# Mutating a minibinder against cytochrome c

Target, cytochrome c: MTTYKAIFSGLALLGLAACSDNFESADATNNAAVADGKILYNEHCASCHGEDLKGEPNWRVANEDGTLPAPPQDDSGHTWHHPDTLLFNYTKGGGASIAPEGFKSNMPGFKDTLSDSDIWATLSYIKSRWSIASQARQARMNKTP

Starting binder: MDLREIYRRVEEIRKEVARIYLEVYAEILKKRKSKANLKRLGKLRMAHYAVDDGLSDIQDIILDLIEEEAKR

Predicted complex (target, then binder):
Amino acid sequence: MTTYKAIFSGLALLGLAACSDNFESADATNNAAVADGKILYNEHCASCHGEDLKGEPNWRVANEDGTLPAPPQDDSGHTWHHPDTLLFNYTKGGGASIAPEGFKSNMPGFKDTLSDSDIWATLSYIKSRWSIASQARQARMNKTP
Amino acid sequence: MDLREIYRRVEEIRKEVARIYLEVYAEILKKRKSKANLKRLGKLRMAHYAVDDGLSDIQDIILDLIEEEAKR
């Protein structure tokens, strides 16, 4: 009976090693990042941005409390108009982190909910949903001075 | 004038336009939440997108020119 305890301990160590992914960029060609990012997007983003990334219904019209609905994150939106560093910092800090006093934002910061790796994975998934043309244009922003 | 410097100047303009947008948004929020003021918020978002789209298009053209220079 003691030999089973040693075997189970060894197997548990192997399981811990499988949880060590650490994404450091938004890369739509990284299949592991895209797969993890899809799960994270559906858990944390889709309730506002839509499972289809098309934003909230009537997103062009302000809510009655003066906040704006979540915009699309696919090609029809404006997410791909921005470099990765801006997208990462905005996701981490939320809408309030970049706004003047008095601005209302429904976009939360995720610094206490998602690790940096999780944010990169989520952005990798979002990028994977863009057309090749949008991906290429956005990629040029990341490499430009 | 260097094309890369012109690109960075457009980037600074995009940042300033975003800042102005957020400041105007905050000023509208100080007012009563009438239907007219809520409509202004939606119009402001779309105006910001239109201006930023134009500035981004200018940057895309500059990138084309930079890439053409690199091919010579």

All structures, and all verdicts on whether a mutation strengthens, weakens or maintains binding, are computed rather than measured.

## 1. L38R and R45V

What do L38R and R45V do in the binder's second helix?

The pair is predicted to be damaging. R38 adds hydrogen bonds to the backbone of target A62 and N63. Valine at 45 still touches target L68, but loses arginine's packing against W59 and its hydrogen bonds to the W59 and P69 backbone. That loss probably outweighs the gain.

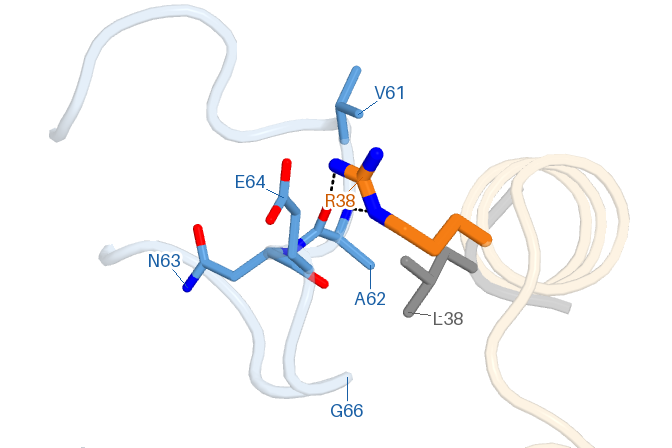
L38R beside target A62, N63 and E64, with the old side chain gray, the new one orange and target residues blue. Each close-up shows one of several predicted models, with close polar atoms joined by dashes; only those that persist from model to model count as bonds in the text.

## 2. D52Q and D60A

How does the second helix fare with the charge-removing mutations D52Q and D60A?

The modelled interface deteriorates. Binder D52 only grazes target H82, whereas D60 forms salt bridges with target R137 and R140. Alanine cannot pair with these positive charges, making D60A the likelier cause.

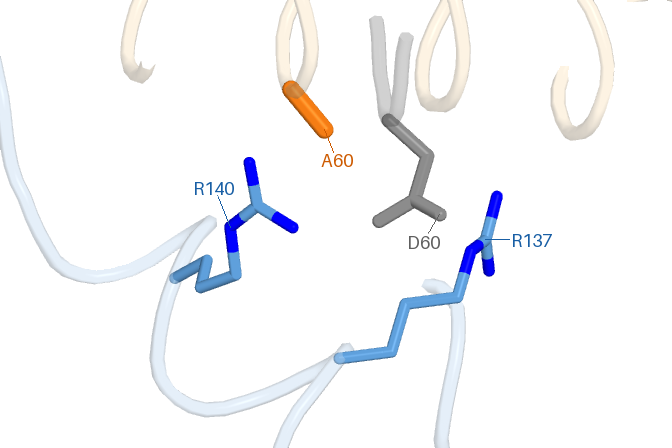
D60A with target R137 and R140.

## 3. Y7A and D53Y

What follows from Y7A in the first helix and D53Y in the second?

This variant is predicted to be tolerated, and the starting design remains the running best. A7 gives up a marginal contact with target M141. Y53 lies against target H78 and H81 and bonds to the G77 backbone, while binder D52 takes over the hydrogen bond to H78. Losses elsewhere, including binder D60's salt bridge to target R137, may cancel these gains.

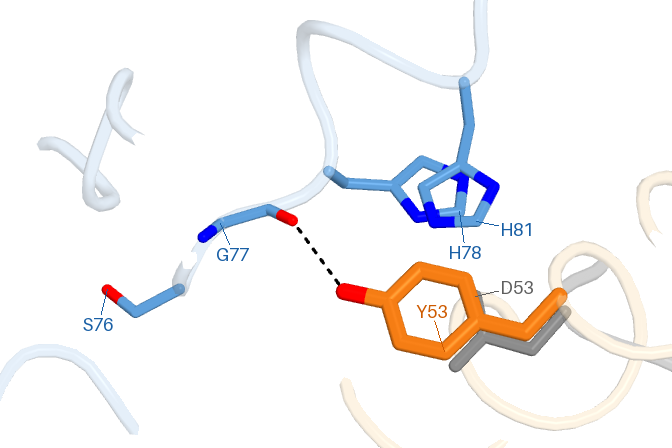
D53Y near target G77, H78 and H81.

## 4. K33E and G42P

What if the binder's loop takes K33E and its second helix G42P?

Together they are expected to hurt. E33 loses contact with target D65, whose charge it now shares. P42 meets target A62 and L68, but proline tends to distort helices, which may explain why nearby binder R45 loses its hydrogen bond to target W59.

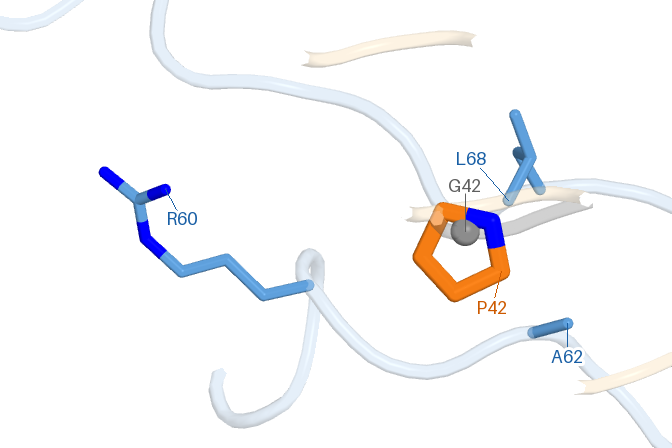
G42P among target R60, A62 and L68.

## 5. D53E

Does lengthening a second-helix acid through D53E matter?

The mutation is computed to be favorable and enters the running best. Position 53 trades its hydrogen bond to target H78 for packing against H81, and binder D52 now bonds to and rests against H78. The extra reach seems to let the neighboring acids engage both histidines, although D53Y makes similar contacts without a net gain when paired with Y7A.

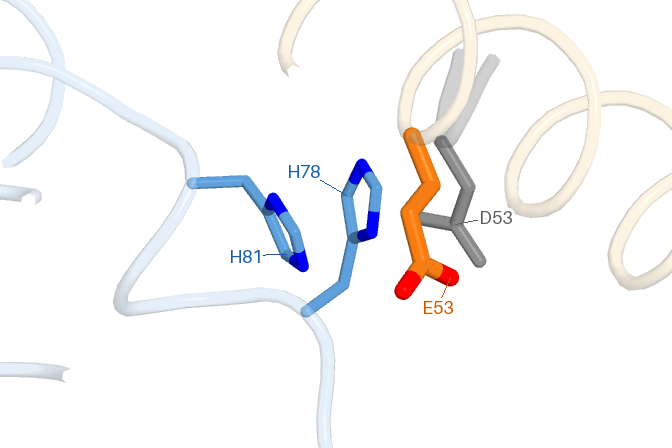
D53E with target H78 and H81.

## 6. L22W, R45W and S56Y

How do the aromatic mutations L22W, R45W and S56Y, spread over both helices, perform?

They are predicted to be severely damaging. W22 loses target I98. W45 preserves the packing at its site, but not arginine's hydrogen bonds to the backbone of target W59 and P69. Y56 spreads across target W80, H81, R137 and M141, apparently without compensating. No single mutation can be assigned the blame.

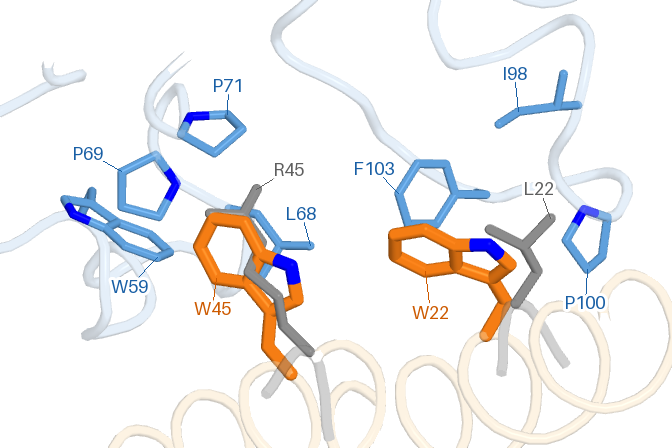
R45W and L22W with target W59, L68, P69, I98, P100 and F103.

## 7. L22F

What does L22F alone do in the first helix?

It is computed to be neutral and is not carried forward. The ring retains leucine's contacts with target I98, P100 and F103 and adds A99. Meanwhile binder Y25 loses its hydrogen bond to target L68, and binder L29 leaves target F103, so gains and losses may balance.

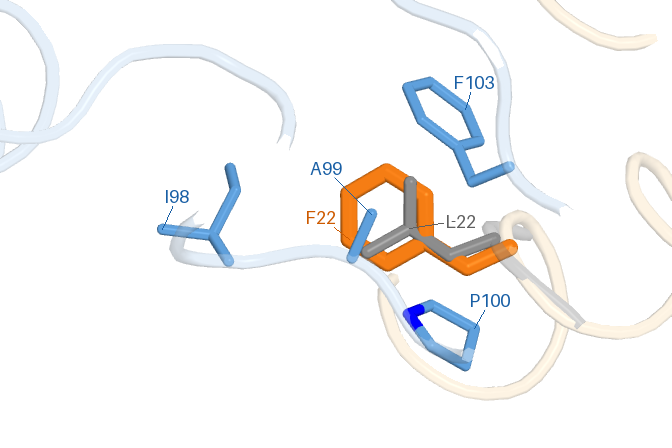
L22F beside target I98, A99, P100 and F103.

## 8. L22F, A26V and Y49E

What happens when L22F comes with nearby A26V and second-helix Y49E?

The modelled interface deteriorates sharply. V26 adds contact with target F103, while E49 hydrogen-bonds to target H78 but abandons W59. Since L22F alone is tolerated, the loss of aromatic packing at 49 or crowding between binder F22 and V26 is a plausible cause.

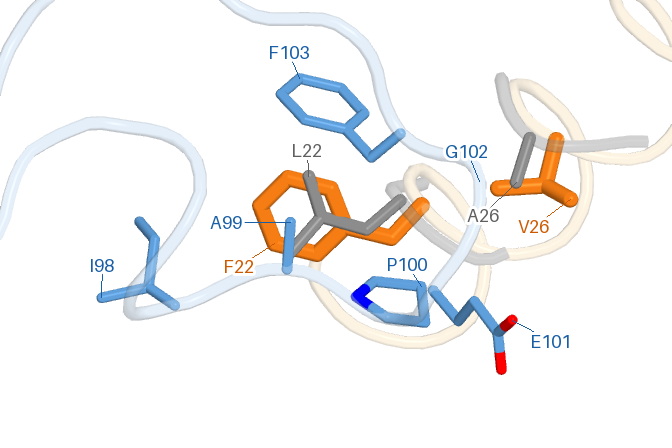
L22F and A26V along target residues I98 to F103.

## 9. R4K, G42R and E67I

How does the binder respond to R4K and E67I near its ends, plus G42R in the second helix?

The combination is expected to hurt greatly. K4 lets go of target P145, and I67 cannot maintain the salt bridge to target R140. R42 lies against target R60, bringing like charges together where glycine takes little room. Any of these could contribute.

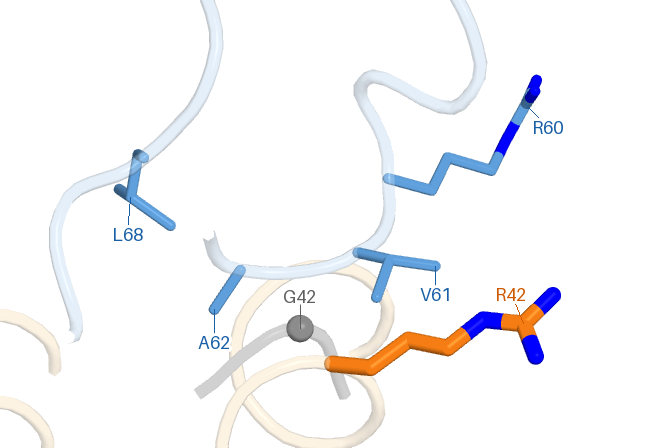
G42R near target R60, A62 and L68.

## 10. R14I and Y25D

What is the effect of R14I and Y25D in the first helix?

It is computed to be highly unfavorable. I14 loses the hydrogen bond to the backbone of target H81. D25 still touches target F103, but forfeits tyrosine's packing against L68 and its bonds to the G66 and L68 backbone. Both positions may need long side chains with a hydrogen-bond donor at the tip.

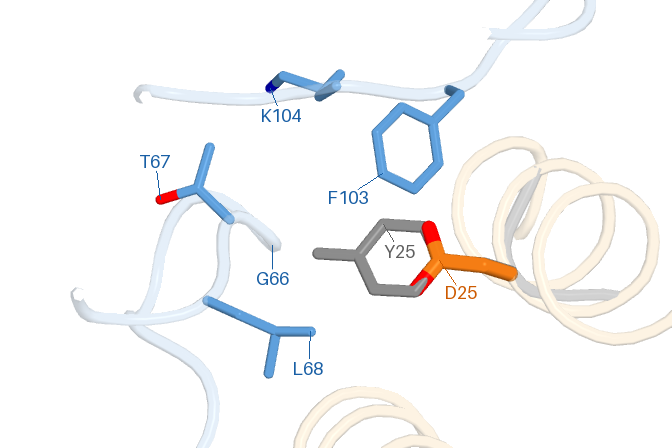
Y25D with target G66, L68 and F103.

## 11. L29Q, K33L and L41I

What comes of L29Q, K33L and L41I, in and around the binder's loop?

The modelled interface improves, and all three join the running best. Q29 hydrogen-bonds to the backbone of target G66 and K104, which leucine's side chain cannot do. L33 adds packing against target G66, and I41 against target L68. A closer fit to these target loops probably explains the shared gain.

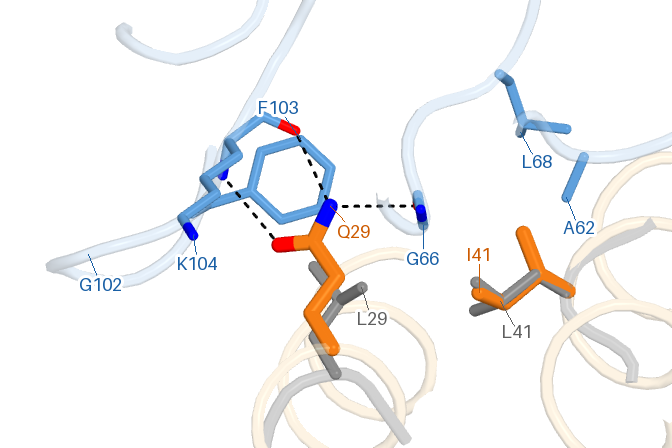
L29Q and L41I among target A62, G66, L68, F103 and K104.

## 12. L22F and R45V

How does first-helix L22F combine with second-helix R45V?

This variant is predicted to be damaging. F22 gains target F103, but V45 keeps only target L68, losing the packing against W59 and P71 and the backbone hydrogen bonds. L22F is tolerated on an earlier background and R45V also appears in variant 1, so suspicion falls on the missing arginine.

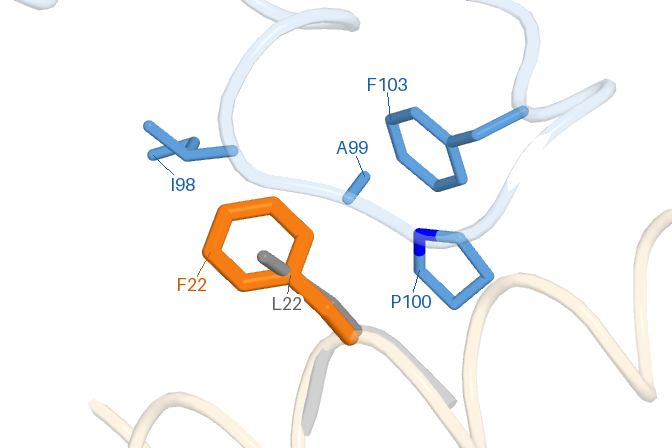
L22F with target I98, A99, P100 and F103.

## 13. L22V and Y49H

What about a smaller side chain in each helix, through L22V and Y49H?

These mutations are expected to hurt. V22 still meets target I98 and A99, and H49 still meets target W59 and H78. The contacts do not readily explain the result, though smaller residues may fill these sites less well.

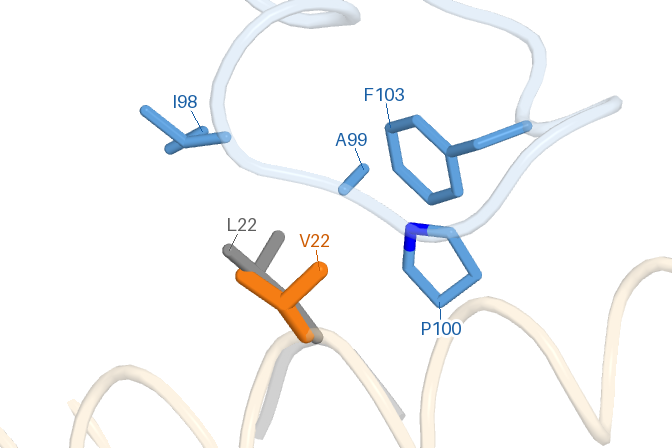
L22V near target I98, A99, P100 and F103.

## 14. L38Y, I41S and E67Q

Where do L38Y, I41S and E67Q in the second helix leave the design?

The modelled interface deteriorates greatly. Y38 gains a hydrogen bond to the backbone of target E64, but small, polar S41 scarcely reaches target A62, G66 and L68. Binder Q29 and L33 lose their hold on target G66, and neutral Q67 drops the salt bridge to target R140. Looser packing and the lost charge pair may both matter.

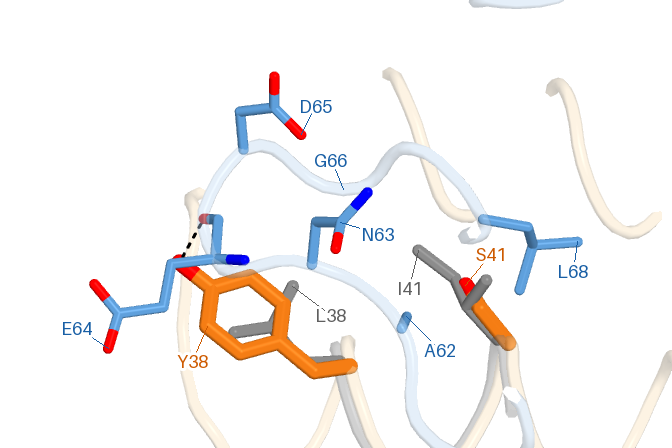
L38Y and I41S beside target A62, E64, G66 and L68.

## 15. A18M and S56E

What results from A18M in the first helix and S56E in the second?

The pair is predicted to be advantageous and is carried forward. In place of serine's hydrogen bond, E56 forms a salt bridge with target R137, and it also bonds to target H81 and packs against M141. M18 only brushes target H82, L86 and I98. The contacts point toward glutamate, but neither mutation is tested alone.

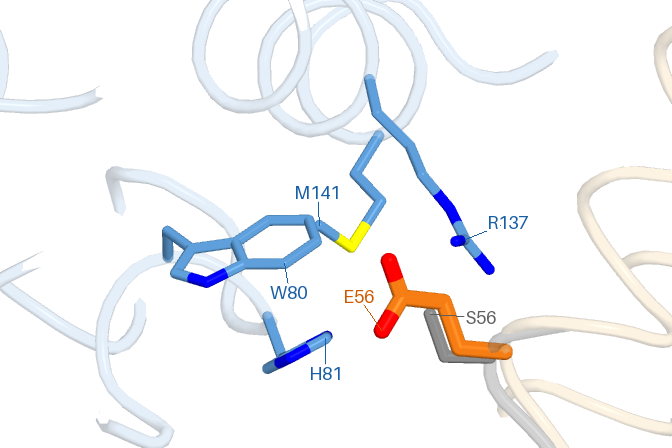
S56E with target W80, H81, R137 and M141.

## 16. M18F, Y49M and E53K

How do first-helix M18F and second-helix Y49M and E53K fare?

The set is computed to be unfavorable. F18 settles against target I98, and M49 retains target W59 and H78. K53 stays against target H81 but loses glutamate's hydrogen bond and packing with H78. The charge reversal or the missing ring at 49 could be responsible.

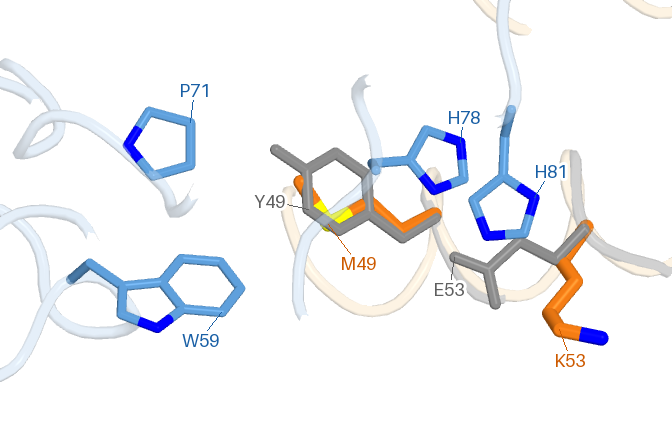
E53K and Y49M with target W59, P71, H78 and H81.

## The final design and what the target wants

Variant 15 is the overall best, carrying A18M, L29Q, K33L, L41I, D53E and S56E. Its interface is modelled with confidence and is predicted to be far better than the starting one.

Final binder: MDLREIYRRVEEIRKEVMRIYLEVYAEIQKKRLSKANLKRIGKLRMAHYAVDEGLEDIQDIILDLIEEEAKR

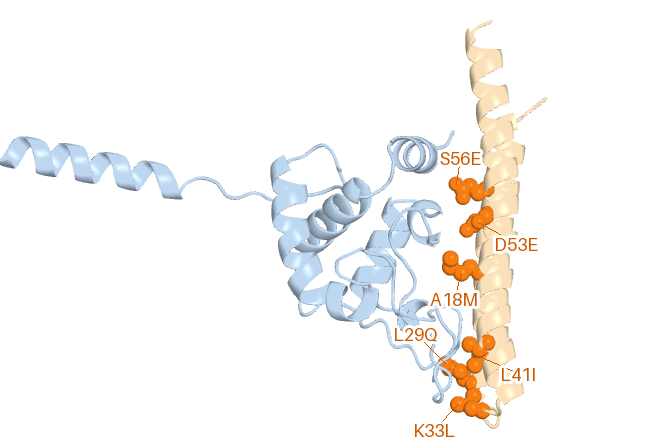
The final complex, with the target pale blue, the binder pale orange and side chains that differ from the start as orange spheres.

The predictions favor an acidic face on the binder's second helix. D52, E53 and E56 engage target H78 and H81, while binder E56, D57, D60, D64 and E67 pair with target R137 or R140.

Against the target's loops, they favor side chains that donate hydrogen bonds to backbone, as binder R14, Y25, Q29 and R45 do. Packing completes the fit, with leucine or phenylalanine at binder position 22, aliphatic residues at 33, 38 and 41, and tyrosine at 49 against target W59 and H78.

The predictions discourage replacing binder Y25, R45 or Y49, removing the charge at 60 or 67, or placing serine at 41, proline or arginine at 42, or lysine at 53. Each warning comes from combined mutations, so the individual effects remain inferences.